# Stepwise design of a nanobody against ribosomal protein uL24

The target is large ribosomal subunit protein uL24 from Cytophaga hutchinsonii.

Target sequence: MASNKQTKLHVRTGDNVIVISGDDKRKSGKVLSVDKENQKAIVEGINIVTKHNKPTANVPNGGIVKKEAPIHISKLMIADPKTGKATRIGRKEDKNGKMVRYAKQSGEVIK

Starting nanobody, numbered sequentially along the chain: EVQLLESGGGEVQPGGSLRLSCAASGFTFSNYIDSWYRQAPGKQREWVSVIADDGTIGYAESVKGRFTISRDNAKNTLYLQMSSLRAEDTAVYYCVRRPGLGGGGSYDDFDYWGQGTLVTVKP

Predicted complex (target, then binder):
């Protein structure tokens, strides 16, 4: 496992993404977190697994819960903010000199 | 024991502001993905905002520019500053803490949910 990775990943927290392979293909969701080292993300509503929740003060009877498990970012593409379709991204400078991403399909900036 | 305790809910006029707090205690892991969710009566629960384990922040489109999430790690407290409130913001708001994804962590740990705090924006 590489220890010195400033890898620029195509997804960030808050992005709207579309799943392009696997069991959740064609579903979309918001990225909640990104693990840059392992190149995985949590995407709301995607890769749902079932867990048994132990009793706690907040859930005194426990229960069966469903939660998002990490999905590898290779299965994700950005949803184009204009068209809603999966898009590759590019990078460019904004008016303040900072690098921003844009959807190659539409040219729209991805916030 | 693990606890998340929300506070700061109440009634407010349209255009008003509220600050929600979520005090966390009893967690044994050190990196968190912290989120706010809300559920209006008769509606599905919806994501509002997240502050990820690396500090990056995301918002639902419906709240961008009006809500601000923040976290004070020294106080182990998550916040949601809400402004320009509208009637459609009326809901029970929940804080949610997930273990972080970064190096060495197990992702099999559970998500933890608070009990919720009611926000009512009068029509």

All structures and changes in binding described here are computed predictions, not experimental observations.

## Trial 1: Leucine in place of Ile57

Leucine in place of the binder's Ile57 is predicted to make little difference to binding. This CDR2 isoleucine only grazes target Thr13, and leucine forms no lasting contact, so there is little to lose. A new contact between binder Val2 and target Asn58 brings no evident benefit. The starting design remains the running best.

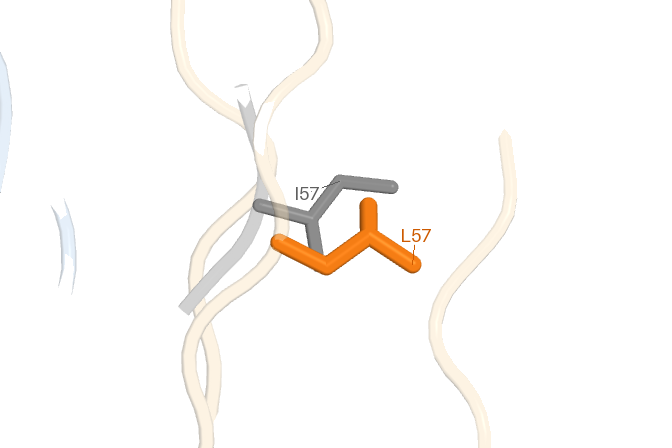
Leucine (orange) in place of Ile57 (gray), with no target residue (blue in other close-ups) near enough to be drawn. The close-ups each come from a single predicted structure, whose polar contacts are dashed; the text counts only contacts that most of the models share.

## Trial 2: Aspartate in place of Tyr107

The variant with aspartate in place of Tyr107 is expected to lose affinity. This CDR3 tyrosine lies against target Ile42, Lys67, Ala69 and Pro70 and hydrogen-bonds to the backbone of Glu68. The variant cannot be placed reliably on the target, perhaps because a short, charged group substitutes poorly for a broad ring on a partly nonpolar surface. Tyrosine stays.

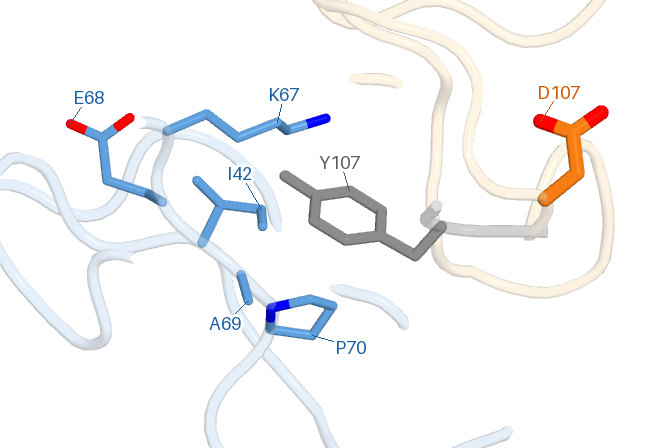
Aspartate in place of Tyr107, overlaid on the earlier pose, with target Ile42 and Lys67 to Pro70.

## Trial 3: Asparagine in place of Asp111

If the binder is given asparagine in place of Asp111, it is predicted to bind more strongly. The CDR3 aspartate forms a salt bridge with target Lys67 but also sits near the negative charge of Glu68. Neutral asparagine gives up the bridge and hydrogen-bonds to Glu68, while binder Ile33 gains contact with target Ile42. Relieving the repulsion seems to be worth more than the lost bridge. This variant becomes the running best.

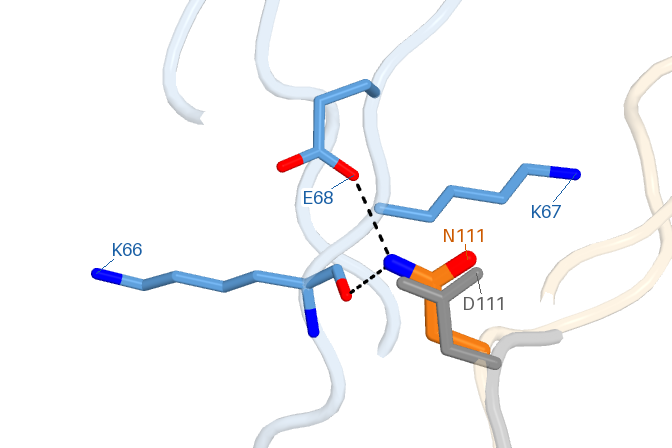
Asparagine in place of Asp111, with target Lys66, Lys67 and Glu68.

## Trial 4: Glycine in place of Arg98

Once glycine is put in place of Arg98, the modelled interaction is severely undermined. This CDR3 arginine links two target strands, resting on Leu32 and forming a salt bridge with Glu68. Glycine has no side chain for either job, which may be why no dependable binding arrangement emerges. Arginine is retained.

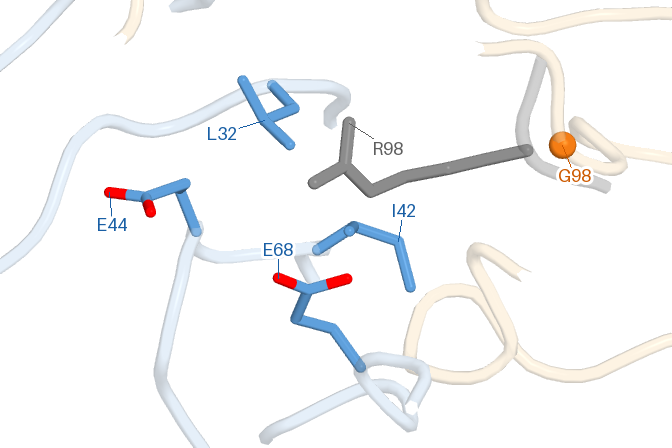
Glycine in place of Arg98, overlaid on the earlier pose, with target Leu32, Ile42, Glu44 and Glu68.

## Trial 5: Isoleucine in place of Leu101

Isoleucine in place of Leu101 is predicted to improve binding. The CDR3 leucine covers target strand residues Ser33, Val34, Asp35, Ala41 and Ile42, along with Pro70 in a loop. Isoleucine keeps most of this patch but loses Ser33 and Pro70, so the contacts alone do not explain the gain. Branching nearer the backbone may help steady CDR3. The replacement joins Asn111 in the running best.

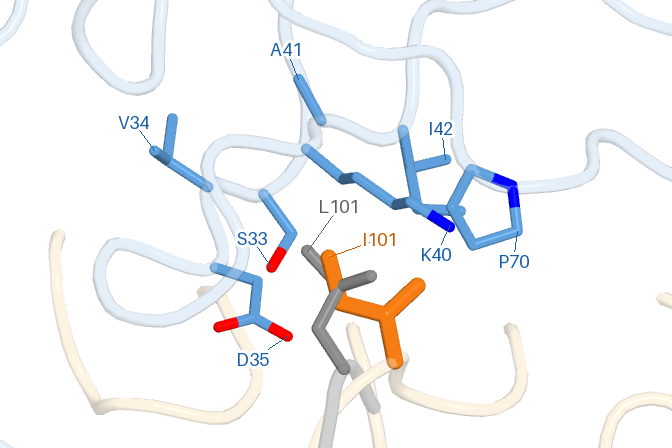
Isoleucine in place of Leu101, with target Ser33 to Asp35, Lys40 to Ile42, and Pro70.

## Trial 6: Methionine in place of Ile33

The variant with methionine in place of Ile33 is expected to lose a great deal of affinity. At this CDR1 position both residues touch target Leu32, Ser33 and Ile42, and the variant even adds a salt bridge from binder Asp108 to target Lys51. The contacts leave the loss unexplained, although flexible methionine may fit less snugly than compact isoleucine. Isoleucine stays.

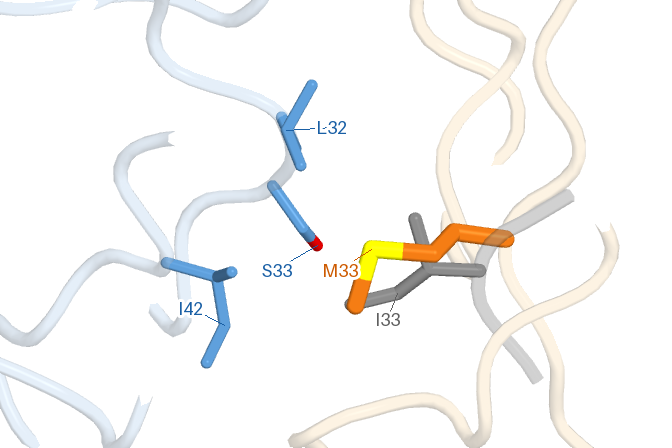
Methionine in place of Ile33, with target Leu32, Ser33 and Ile42.

## Trial 7: Histidine in place of Thr56

If the binder carries histidine in place of Thr56, it is predicted to bind about as strongly. The CDR2 threonine hydrogen-bonds to Thr13 in a target loop, whereas histidine leans against it. Binder Asn111 also gains contact with target Lys67. The hydrogen bond appears dispensable, or is offset by the new packing, and the running best is unchanged.

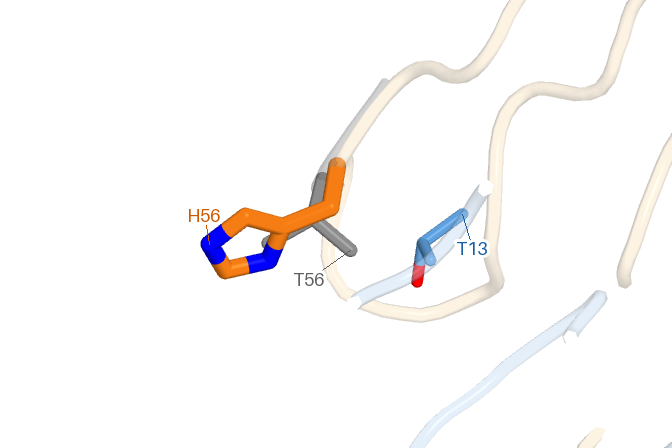
Histidine in place of Thr56, with target Thr13.

## Trial 8: Tyrosine in place of Val50

Once tyrosine stands in place of Val50, the computed interaction is greatly weakened. The CDR2 valine makes a nonpolar contact with target Leu32. Tyrosine instead reaches target Thr13 and Lys30 and hydrogen-bonds to the backbone of Gly14. Meanwhile binder Ile33, Trp47 and Ala52 lose contact with target Ile42, Gly14 and Ser33, respectively. The large ring seems to win its own contacts by prying its neighbours off the target, and valine is kept.

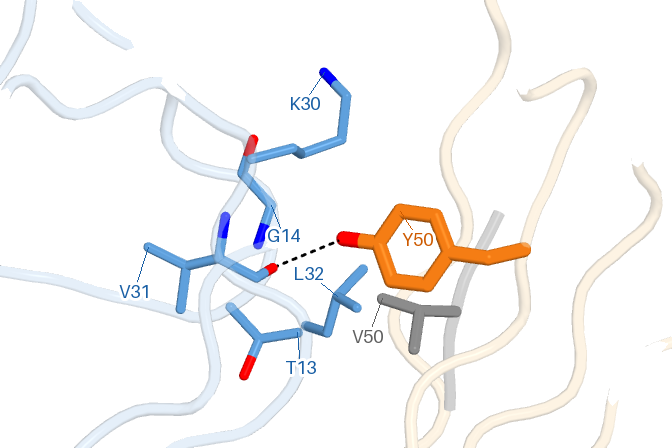
Tyrosine in place of Val50, with target Thr13, Gly14 and Lys30 to Leu32.

## Trial 9: Tyrosine in place of Ile33

Tyrosine in place of Ile33 is predicted to impair binding severely. Isoleucine nestles against target Leu32, Ser33 and Ile42, but the variant's position on the target is too uncertain to assign contacts. A rigid aromatic ring may need more room than these strands allow. The replacement is discarded.

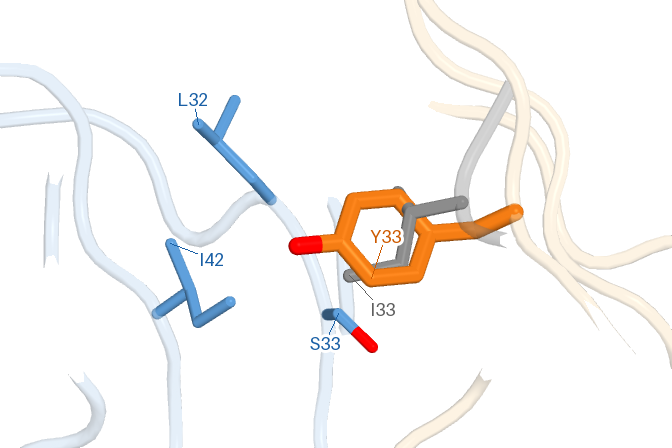
Tyrosine in place of Ile33, with target Leu32, Ser33 and Ile42.

## Trial 10: Aspartate in place of Gly58

The variant with aspartate in place of Gly58 is expected to lose affinity. The CDR2 glycine only brushes target Thr13 and Gly14, while aspartate presses on Gly14. Some packing is gained elsewhere, but binder Trp47 loses target Gly14, binder Val50 loses target Leu32, and binder Thr56 loses its hydrogen bond. Adding a charged side chain here plausibly unsettles the surrounding fit. Glycine stays.

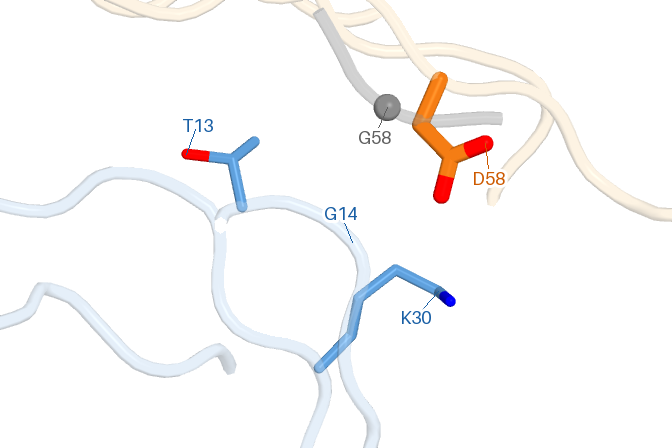
Aspartate in place of Gly58, with target Thr13, Gly14 and Lys30.

## Trial 11: Valine in place of Ile101

If the binder has valine in place of Ile101, it is predicted to bind about as strongly. Valine keeps target Asp35 and Ile42, gives up Val34 and Ala41, and picks up Pro70. Valine and isoleucine both branch at the beta carbon, unlike leucine, which suggests that shape matters more than size here. The running best keeps isoleucine.

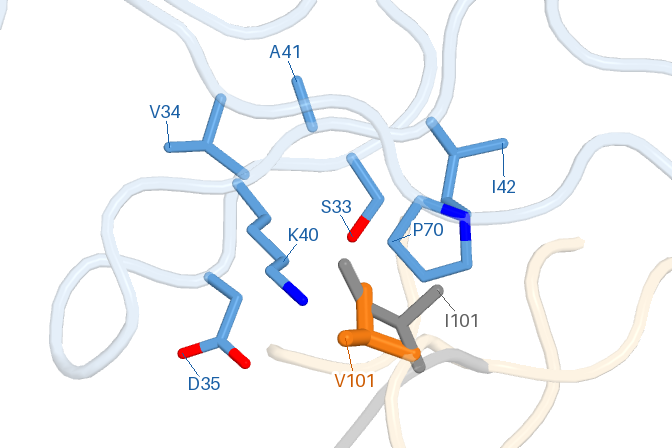
Valine in place of Ile101, with target Ser33 to Asp35, Lys40 to Ile42, and Pro70.

## Trial 12: Tryptophan in place of Ile33

Once tryptophan is put in place of Ile33, the modelled interaction is badly undermined. Isoleucine's fit against target Leu32, Ser33 and Ile42 gives way to a complex with no well-defined arrangement. Together with methionine and tyrosine, this suggests that hydrophobicity is not enough and the side chain must also be compact. Isoleucine remains.

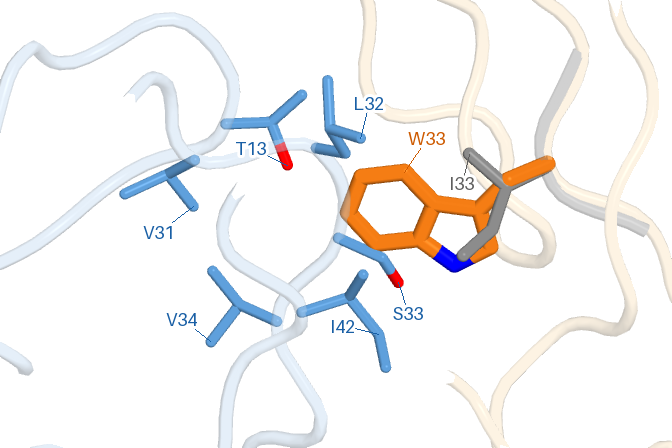
Tryptophan in place of Ile33, overlaid on the earlier pose, with target Thr13, Val31 to Val34, and Ile42.

## Trial 13: Lysine in place of Arg98

Lysine in place of Arg98 is predicted to impair binding greatly. Lysine preserves both the contact with target Leu32 and the salt bridge with Glu68, so these do not account for the loss. Nearby, binder Ile33 loses target Ile42 and binder Ile101 loses target Ala41. Arginine's longer reach and flat guanidinium group may support a geometry that charge alone cannot. Arginine is kept.

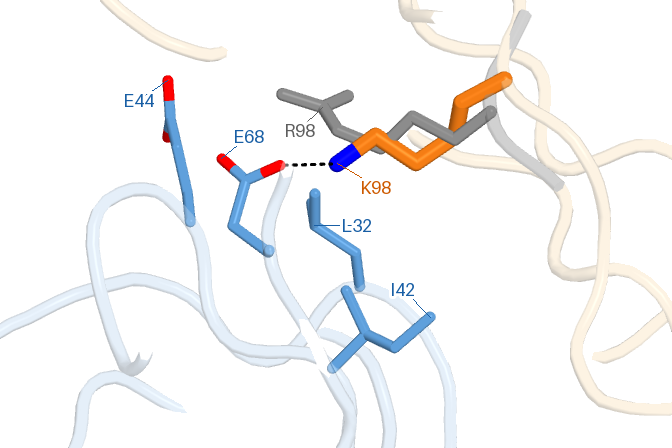
Lysine in place of Arg98, with target Leu32, Ile42, Glu44 and Glu68.

## Trial 14: Proline in place of Ile57

The variant with proline in place of Ile57 is expected to keep roughly the affinity of the running best. Both residues merely skim target Thr13, and the loss of binder Trp47's contact with target Gly14 has no evident cost. As with leucine, the position seems too peripheral to matter much. Proline is not carried forward.

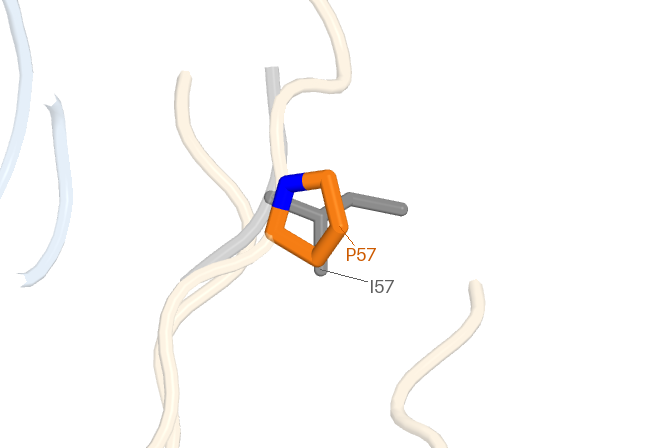
Proline in place of Ile57, with no target residue near enough to be drawn.

## Trial 15: Proline in place of Arg98

If the binder is given proline in place of Arg98, it is predicted to bind far less strongly. No trustworthy placement is found for this variant. Proline lacks the charge to pair with target Glu68 and probably the reach to cover Leu32, and its ring may also distort the base of CDR3. The running best is unchanged.

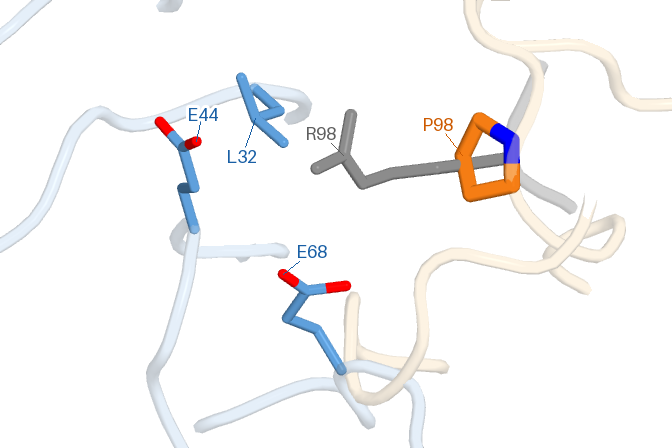
Proline in place of Arg98, overlaid on the earlier pose, with target Leu32, Glu44 and Glu68.

## Trial 16: Tryptophan in place of Arg98

Once tryptophan stands in place of Arg98, the computed interaction is sharply weakened. The variant's contacts cannot be determined with confidence. Tryptophan offers nonpolar surface that might suit target Leu32, but it is bulky and cannot form a salt bridge with Glu68. Arginine, which stays, appears to be needed for both its shape and its charge.

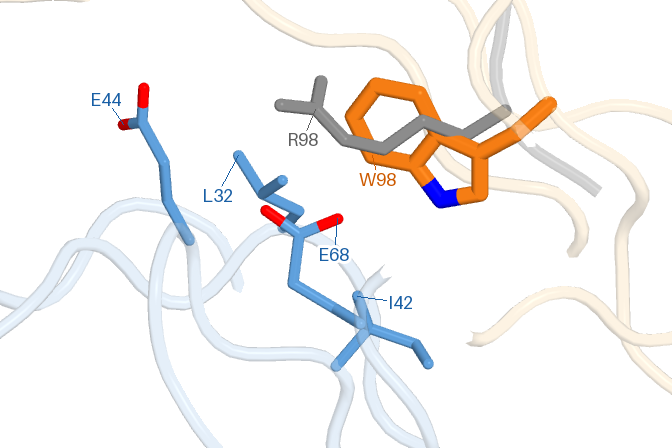
Tryptophan in place of Arg98, overlaid on the earlier pose, with target Leu32, Ile42, Glu44 and Glu68.

## Trial 17: Phenylalanine in place of Tyr107

Phenylalanine in place of Tyr107 is predicted to make little difference to binding. Although well engaged in the starting design, Tyr107 has no persistent target contact in the running best, and phenylalanine only just reaches target Asn53. The hydroxyl therefore seems unnecessary. The earlier loss with aspartate could reflect either the missing ring or the added charge. Tyrosine is retained.

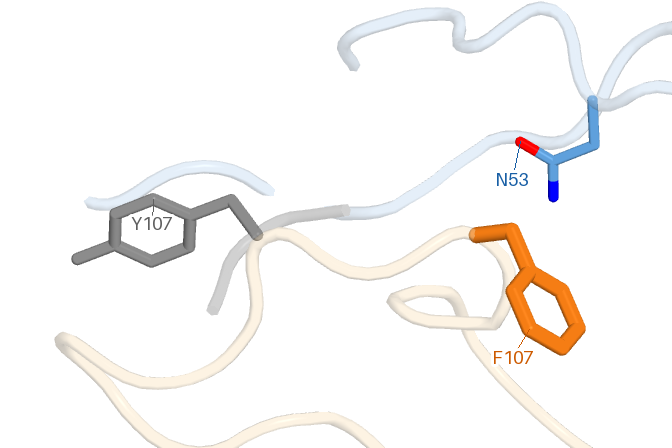
Phenylalanine in place of Tyr107, with the old binder overlaid on the new pose beside target Asn53.

## Trial 18: Tryptophan in place of Phe110

The variant with tryptophan in place of Phe110 is expected to gain affinity. The CDR3 phenylalanine touches target Asn53, Val59 and Val65, whereas tryptophan spreads across two target strands, Val49 to Lys51 and Val65 to Lys67. Binder Asn111 also gains hydrogen bonds to the backbone of target Lys66, including one from its own backbone. The broader ring plausibly covers the valines and the nonpolar stems of the lysines while settling CDR3 alongside the strand. This variant becomes the running best.

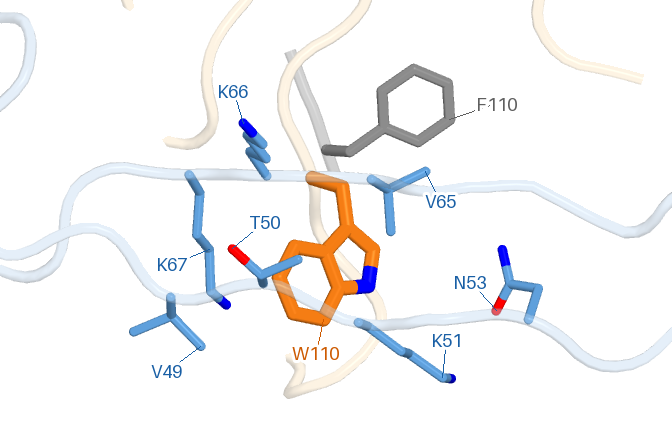
Tryptophan in place of Phe110, with target Val49 to Lys51, Asn53, and Val65 to Lys67.

## The final design

The best design overall carries isoleucine in place of Leu101, tryptophan in place of Phe110 and asparagine in place of Asp111, all in CDR3. It is predicted to bind far better than the starting nanobody, with moderate confidence in the modelled interface.

Final sequence: EVQLLESGGGEVQPGGSLRLSCAASGFTFSNYIDSWYRQAPGKQREWVSVIADDGTIGYAESVKGRFTISRDNAKNTLYLQMSSLRAEDTAVYYCVRRPGIGGGGSYDDWNYWGQGTLVTVKP

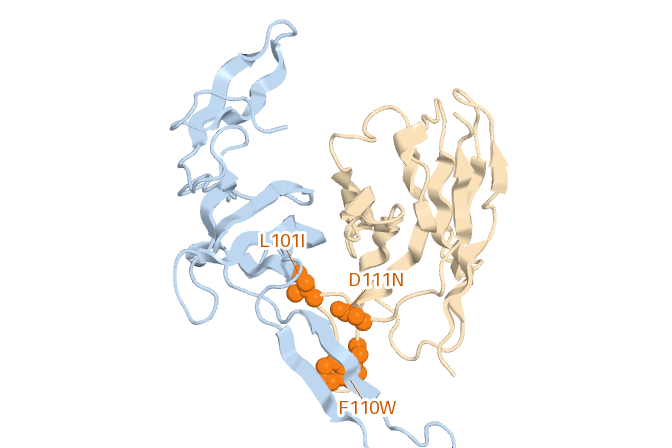
The whole final complex, with the target pale blue, the binder pale orange and the side chains that differ from the start as orange spheres.

## What this target wants from a binder

The predictions favor compact, branched, nonpolar side chains on the target strands around Leu32 and Ile42: isoleucine at binder position 33, valine at 50, and isoleucine or valine at 101. Beside them they favor arginine at 98, which spans target Leu32 and Glu68. Along the target strand from Val65 to Glu68, they favor a broad tryptophan ring at binder position 110 and a neutral, hydrogen-bonding asparagine at 111.

In the final model, binder Tyr37 and Asp53 also hydrogen-bond to target Glu44 and Ser33, and binder Glu61 and Asp108 form salt bridges with target Lys111 and Lys51, respectively, though no trial replaces these residues. Binder positions 56 and 57 tolerate the replacements tried without benefit, and 107 accepts tyrosine or phenylalanine.

The predictions argue against longer or aromatic side chains at 33, a large ring at 50, aspartate at 58, 107 or 111, and giving up Arg98, even for lysine.